User: The target is a metallopeptidase domain-containing protein from an unclassified Okeania, possibly just one domain: MYDILSGYTWDDIGVTYGFNTNVPIEMREKFHKAADDITGKTRLTLTESPTPDIFIGFADTQGFLALAHYPGEFLISGDIFLSPELLQQPERYQDFVVIHEFGHALGLGHTDRQDSVMTDNLTGMGVEQMSTQLTPLDTWAIETSYRDIVG
The starting 68-residue minibinder is: GPTITVADLPDLLQRAAERVVPRPSRRERRLASLEDRRRAGERAARELVRVLADDIAALRAAGQRLIV

Here is the predicted structure of the unmutated complex.
């Protein structure tokens, strides 16, 4: 059974993100667009910082296109690691991955519902069908997860 | 025996990180360099693959896109 509500959250609705120097401007712009979408649709505020809660960088991801960690108190809690291979994917697929990994970094798990940025079920989906902005389910999941977090 | 799916991978990544990445105090985490975070992320990824190599290979052979 899938559960988009992982139970992991930040302890504040102001969450920061930031980039390693190896992340090119075009990829940074995709994260900014996703952060603005989340900020505009939920009670969370995502802002850029040089000392971020959510670190974003290219790394050796061991064959995964991207990896993200749930919120928490580990050194890499909330961090997002990208394979350079991501830059070779279609633009819309890159946009889907970006907001998907932000979702994990904010505490959302996977769902098999295709009307969610957190879907791991791409069966029968072309790239043009991928969600690149929060859907109603995603918005509900974030609002539910952060309901009791004081801002 | 237990089997895994793509749905399990975020939790399994978290468990791999717990085995190989330091759990600093909040203050110590703020002082860690971005390069320290990058290297720790690579350790966690290697640990995930080390523990689940056969399962991950099977998912790849079945055509699963691996985004975690």
């Amino acid at each position: 059974m899938y559960d988009i509500l992982s139970g992991y959250t930040w302890d504040d609705i102001g969450v920061t993100y930031g980039f390693n120097t190896n992340v090119p401007i075009e990829m940074r712009e995709k994260f900014h667009k996703a952060a603005d979408d989340i900020t505009g649709k939920t009670r969370l505020t995502l802002t850029e910082s040089p000392t971020p809660d959510i670190f974003i960088g290219f790394a050796d991801t061991q064959g995964f296109l991207a990896l993200a960690h749930y919120p928490g108190e580990f050194l890499i809690s909330g961090d997002i690691f990208l394979s350079p291979e991501l830059l070779q994917q279609p633009e819309r697929y890159q946009d889907f991955v970006v907001i998907h990994e932000f979702g994990h970094a904010l505490g959302l798990g996977h769902t098999d519902r295709q009307d969610s940025v957190m879907t791991d079920n791409l069966t029968g989906m072309g790239v043009e069908q991928m969600s690149t902005q929060l859907t109603p389910l995603d918005t509900w999941a974030i609002e539910t997860s952060y309901r009791d977090i004081v801002g | 025996g237990p089997t895994i799916t793509v749905a399990d991978l975020p939790d399994l990544l978290q468990r791999a990180a717990e085995r190989v990445v330091p759990r600093p105090s909040r203050r110590e985490r703020r002082l860690a360099s971005l390069e320290d975070r990058r290297r720790a992320g690579e350790r966690a990824a290697r640990e995930l693959v080390r523990v689940l190599a056969d399962d991950i290979a099977a998912l790849r052979a079945a055509g699963q896109r691996l985004i975690v």
Where does it sit?

Model: It spans the target's strand around Leu67, the loops around Phe64 and Leu75, and the helix bearing His104. All structures and outcomes here are computed, not measured. Each mutant is compared with the template, the best binder so far.

User: Imagine arginine in place of the binder's Gln14, proline in place of Arg65 and isoleucine in place of Val68. The first two graze the target; Val68 touches its Phe64 and Leu67. How does affinity compare?

Model: Predicted affinity is higher, making this the template. Arg14 hydrogen-bonds to target Tyr8, and Ile68 adds a backbone bond to target Ala68. Either may help, but neither is tested alone.

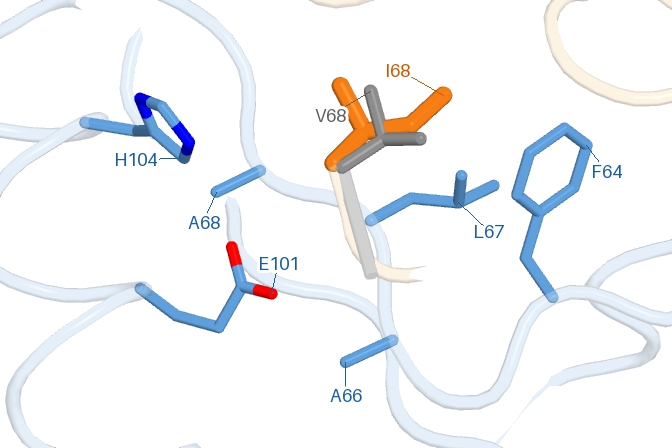
Isoleucine in place of Val68 near target Phe64, Leu67 and Ala68, with old side chain gray, new orange and target residues blue. In every panel, a dashed line is a polar contact in that particular model; the text follows the consensus of the predictions, so the two can differ.

User: Suppose we put leucine in place of Gly41, which skims target Ile76 and Phe81, and histidine in place of Arg60, which bonds to target Gln62's backbone. An upgrade?

Model: No, a large predicted downgrade. Leu41 meets target Leu67, Ile76 and Phe81, but His60 loses its hold and binder Pro22 its backbone bond. Crowding may contribute.

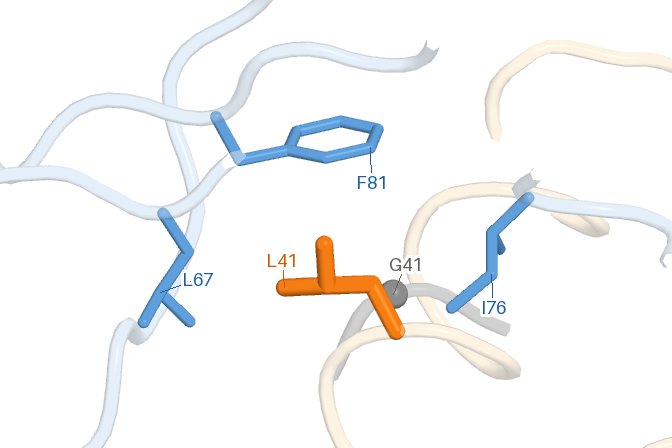
Leucine in place of Gly41, with target Leu67, Ile76 and Phe81.

User: Tell me if binding suffers with phenylalanine in place of Leu34, histidine in place of Arg38 and methionine in place of Leu66. The first two touch target Phe55, the last Phe64.

Model: No, modelled binding is intact, though the template stays. His38 shifts to target Ala59, while the other two preserve their contacts, probably because they remain hydrophobic.

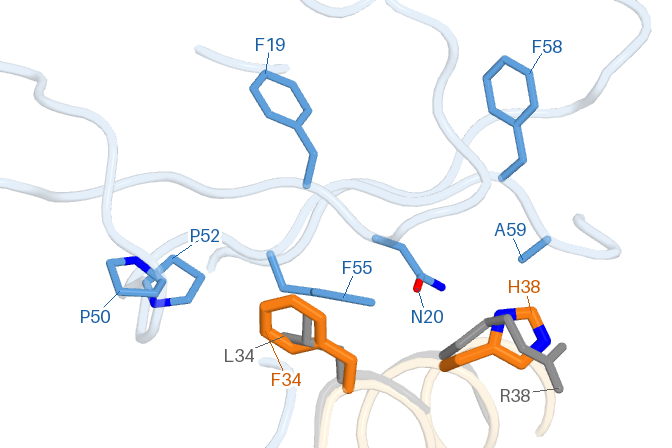
Phenylalanine in place of Leu34 and histidine in place of Arg38, with target Pro52, Phe55 and Ala59.

User: How does affinity compare with only lysine in place of Arg38, that neighbour of target Phe55?

Model: It is predicted to be lower. Lys38 moves to target Ala59, and binder Val21 and Pro22 lose contacts with target Leu75. Positive charge alone seems insufficient.

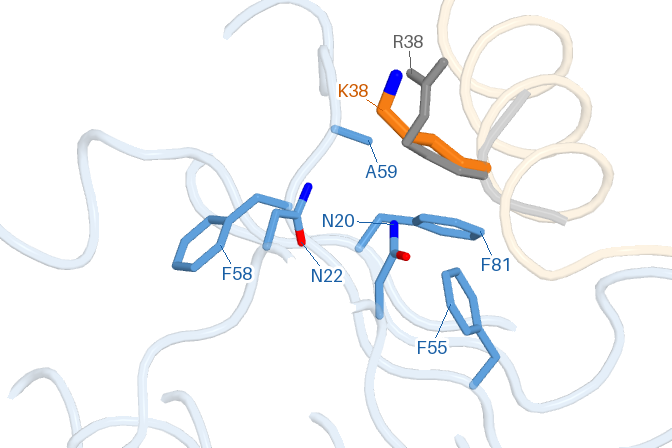
Lysine in place of Arg38, with target Phe55 and Ala59.

User: Is it an upgrade to put asparagine in place of Leu34, against target Phe55, and glutamate in place of Arg37, which salt-bridges target Asp79?

Model: No, a large predicted downgrade, with no reliable placement of the binder. Reversing the charge facing target Asp79 is a plausible but unisolated cause.

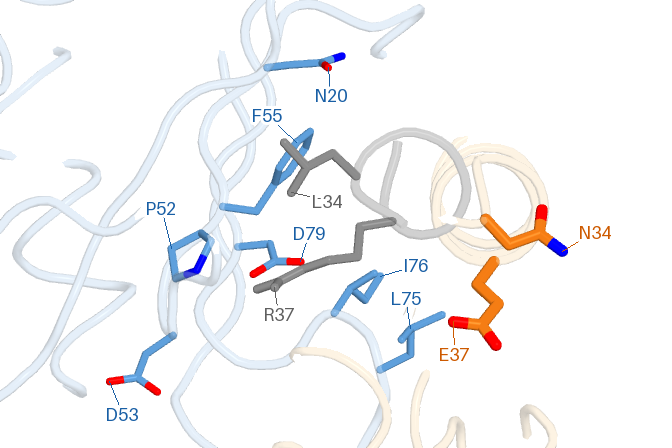
Glutamate in place of Arg37 and asparagine in place of Leu34, overlaid on the earlier pose, with target Asp53, Phe55 and Asp79.

User: Leu13 rests against target Leu67 and His69, Leu34 against Pro52 and Phe55. Do lysine in place of Leu13 and isoleucine in place of Leu34 compromise binding?

Model: Yes, severely, in the prediction. Lys13 bonds to target Ala68's backbone, while binder Ile68 loses its bond there. Burying a charge may be costly.

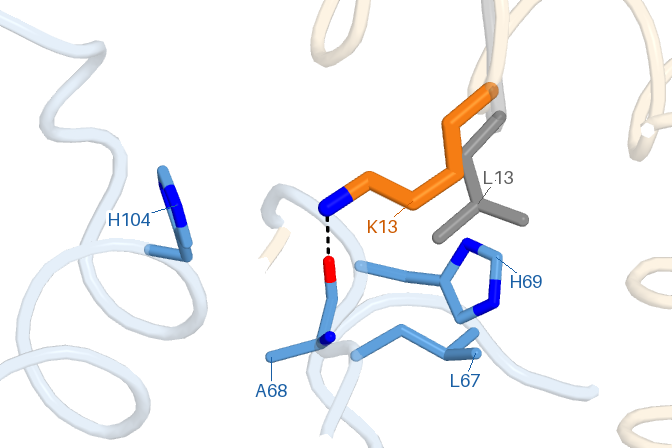
Lysine in place of Leu13, with target Leu67, Ala68 and His69.

User: Imagine only methionine in place of Gly41, near target Ile76 and Phe81. What happens to affinity?

Model: Computed affinity is much lower. Met41 reaches both and their neighbours, but binder Arg38, Ala45 and Val49 lose contacts. Bulk here probably pries the helix away.

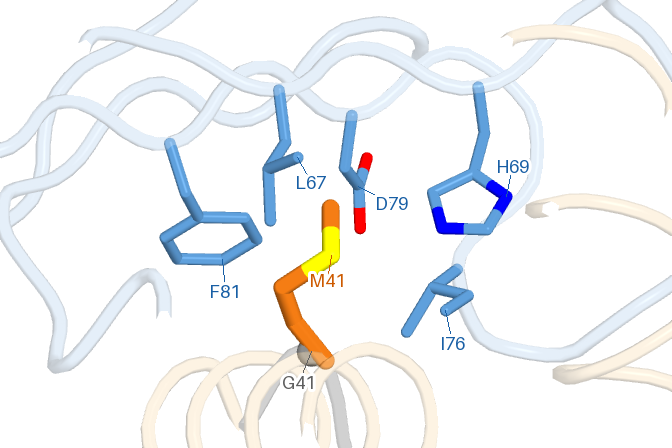
Methionine in place of Gly41, with target His69, Ile76 and Phe81.

User: Suppose valine goes in place of Leu34 and aspartate in place of Arg38, both against target Phe55. Does that help?

Model: No, a predicted downgrade. Asp38 hardly reaches the target, and binder Arg37 loses its bonds to the target backbone. Binder Glu42 nears target Asp60, suggesting repulsion.

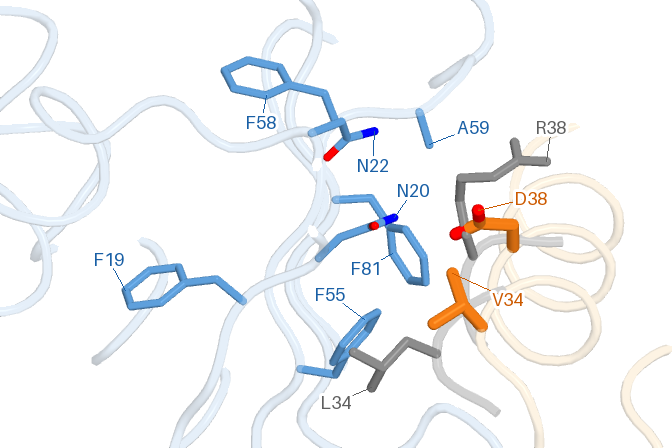
Aspartate in place of Arg38 and valine in place of Leu34, with target Asn20, Phe55 and Phe81.

User: Tell me if binding suffers with methionine in place of Pro10, against target Tyr70, His104 and His110, and asparagine in place of Glu42, against target Ala59 and Asp60.

Model: Yes, modelled binding is compromised. Met10 and binder Val6 both lose target His110, and Asn42 loses Ala59. Compact proline may fit better.

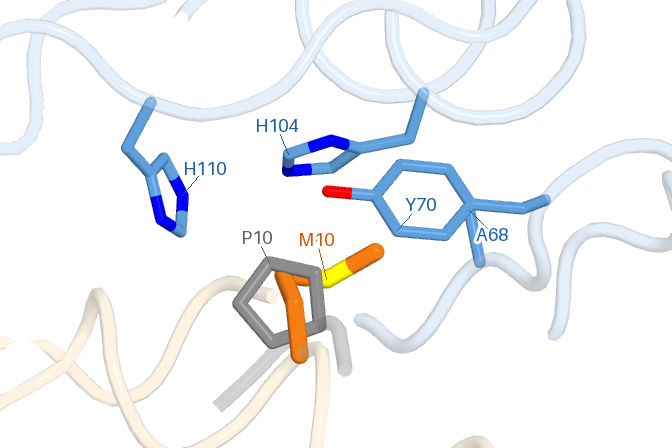
Methionine in place of Pro10, with target Tyr70, His104 and His110.

User: Imagine methionine in place of Ala7, lysine in place of Arg46 and isoleucine in place of Leu66. The originals touch target Asp120, Gln62 and Phe64, respectively. How does affinity compare?

Model: Predicted affinity is lower. Lys46 keeps its contact, but Met7 disengages and Ile66 loses a backbone bond to target Leu65. Both ends of the binder seem to loosen.

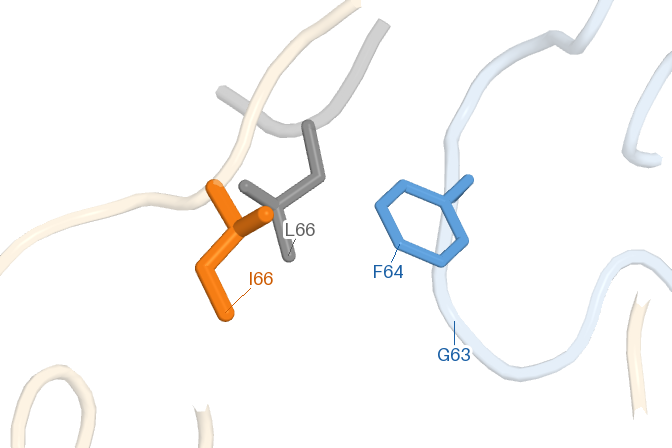
Isoleucine in place of Leu66, with target Gly63 and Phe64.

User: Is glutamate in place of Asp11, with valine in place of Ala17, an upgrade? The originals just brush target Tyr8 and Ile76, respectively.

Model: No, a predicted downgrade. Glu11 bonds to target Tyr8, and Val17 meets target Phe74 and Ile76, so the contacts don't explain it.

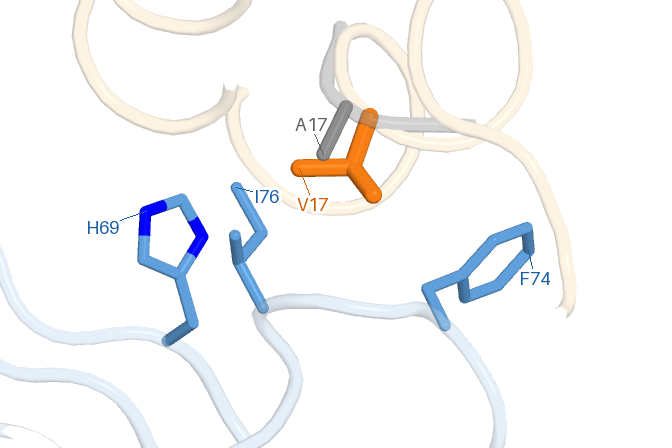
Valine in place of Ala17, with target His69, Phe74 and Ile76.

User: Does alanine in place of Pro24, a loop residue against target Phe74 and Leu75, compromise binding?

Model: It strengthens predicted binding and becomes the template. Ala24 forms a backbone bond with target Glu73, likely using the amide hydrogen proline lacks. Binder Arg26 also gains a salt bridge to target Asp53.

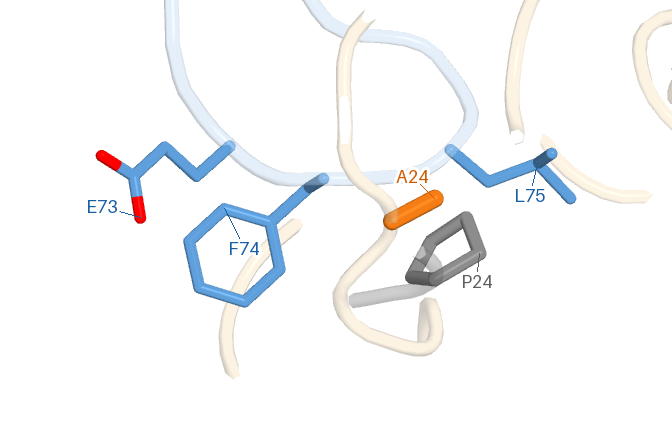
Alanine in place of Pro24, with target Glu73, Phe74 and Leu75.

User: Imagine isoleucine in place of Leu34, glutamine in place of Gly41 and aspartate in place of Ile68. The originals adjoin target Phe55, Phe81 and Leu67, respectively. How does affinity compare?

Model: Computed affinity is lower. Gln41 bonds to target His69 but adds bulk, while Asp68 gives up hydrophobic contacts and backbone bonds and approaches negatively charged target Glu101. Either could hurt.

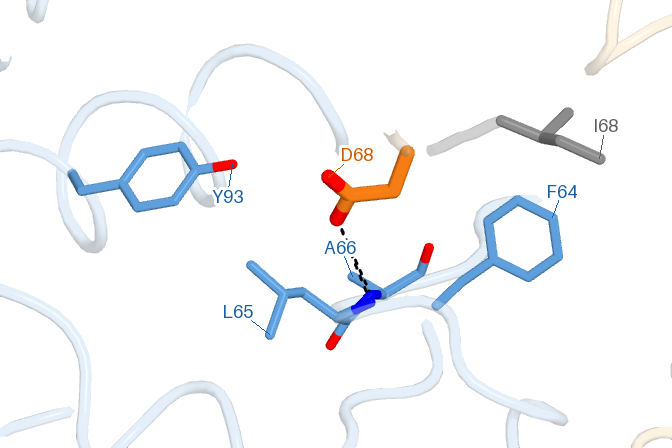
Aspartate in place of Ile68, with the old binder overlaid on the new pose, near target Phe64, Leu65 and Ala66.

User: Suppose we put valine in place of Ala45, against target Thr61 and Gln62, and histidine in place of Leu52, which has no lasting contact. An upgrade?

Model: Yes, a predicted upgrade, and the new template. Val45 also reaches target Phe64 and Leu67, plausibly filling a hydrophobic gap. His52 makes no lasting contact, though an indirect contribution is possible.

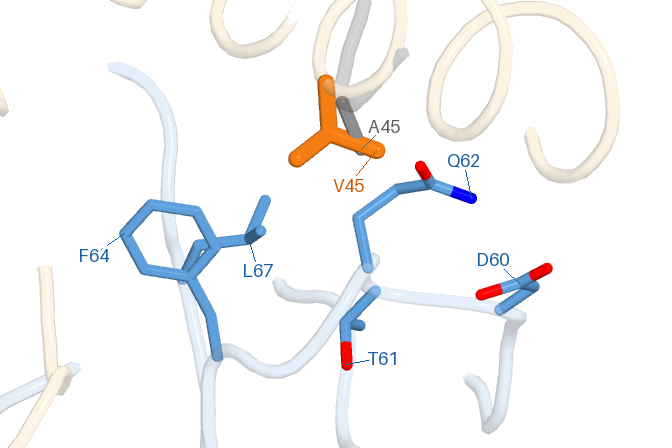
Valine in place of Ala45, with target Thr61, Gln62, Phe64 and Leu67.

User: Tell me if binding suffers with tyrosine in place of Arg23, against target Phe74, and phenylalanine in place of Leu66, against target Phe64.

Model: No, modelled binding is about the same, and the template stays. Tyr23 adds target Glu73, while Phe66 loses target Phe64 but keeps its backbone bond. The changes may cancel.

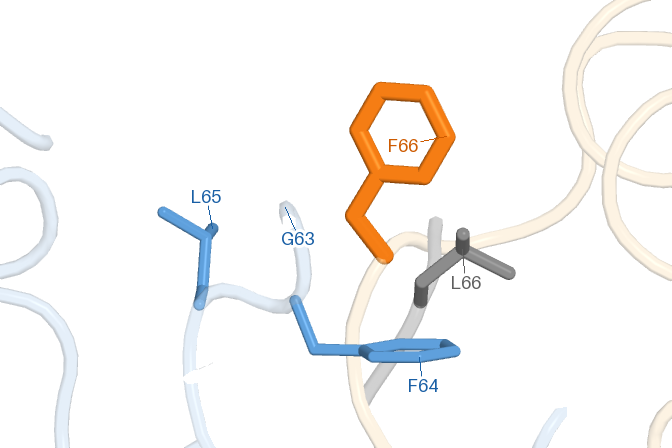
Phenylalanine in place of Leu66, with target Phe64 and Leu65.

User: Imagine glutamate in place of Arg14, glycine in place of Arg38 and proline in place of Ile56. The originals touch target Tyr8, Phe55 and Phe64, respectively. How does affinity compare?

Model: Predicted affinity is far lower. All those contacts fade or vanish, and glycine and proline may also destabilize the binder's long helix.

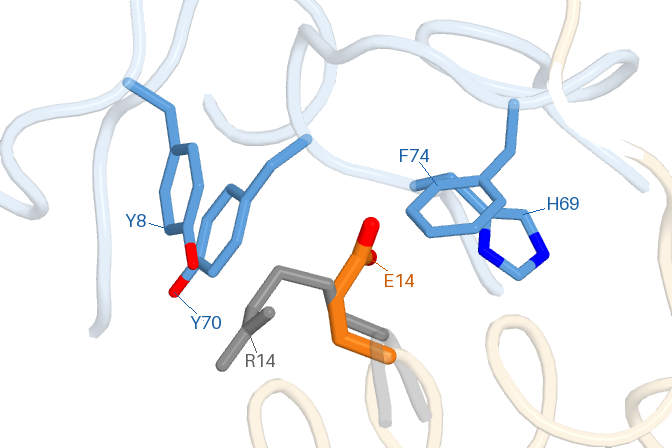
Glutamate in place of Arg14, with target Tyr8, His69, Tyr70 and Phe74.

User: Suppose we put valine in place of Ala24, bonded to target Glu73, aspartate in place of Leu34, against target Phe55, and valine in place of Ala44, grazing target His69. An upgrade?

Model: More of a predicted wash, so the template stays. Val24 keeps the backbone bond, Asp34 still touches target Phe55, and Val44 rests against target His69. Position 34 seems tolerant.

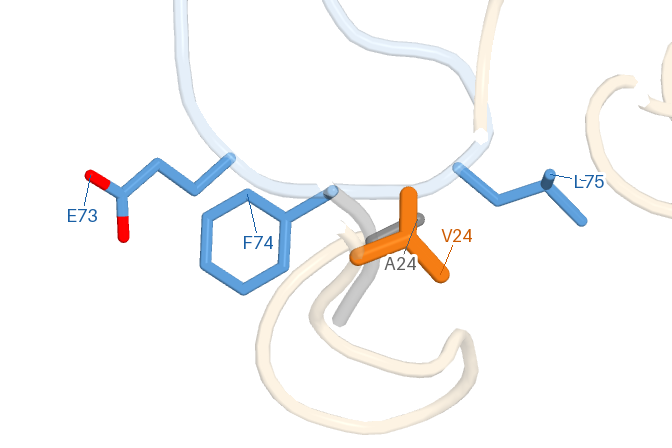
Valine in place of Ala24, with target Glu73, Phe74 and Leu75.

User: Which design is best overall?

Model: The template carrying Arg14, Ala24, Val45, His52, Pro65 and Ile68, with a confidently modelled interface and far better predicted binding than the start: GPTITVADLPDLLRRAAERVVPRASRRERRLASLEDRRRAGERAVRELVRVHADDIAALRAAGQPLII

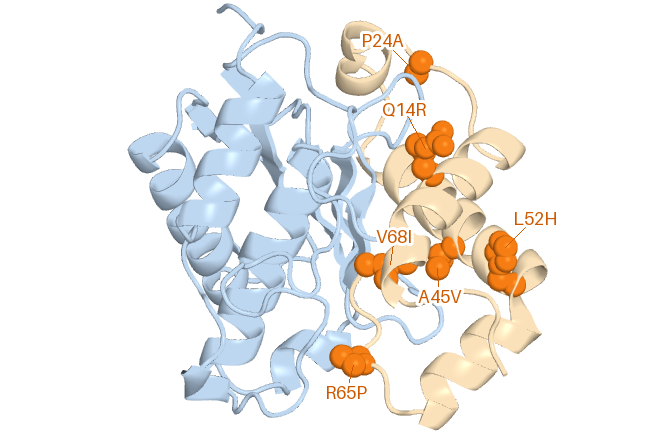
The final complex, target pale blue and binder pale orange, with side chains that differ from the start as orange spheres.

User: What does this target want from a binder?

Model: The predictions favor a backbone amide at binder position 24, no bulk at 41, and arginine over lysine at 38. From combined mutants, they tentatively favor small Ala7 and Pro10, hydrophobic Leu13, Val45 and Ile68 around target Leu67, Arg14 by target Tyr8, and Arg37 facing target Asp79. Positions 34 and 66 allow some variety, provided the tail keeps its backbone pairing. They argue against charge at 13, acids at 37, 38 or 68, and helix breakers in the long helix. Extra contacts alone do not promise better predicted binding.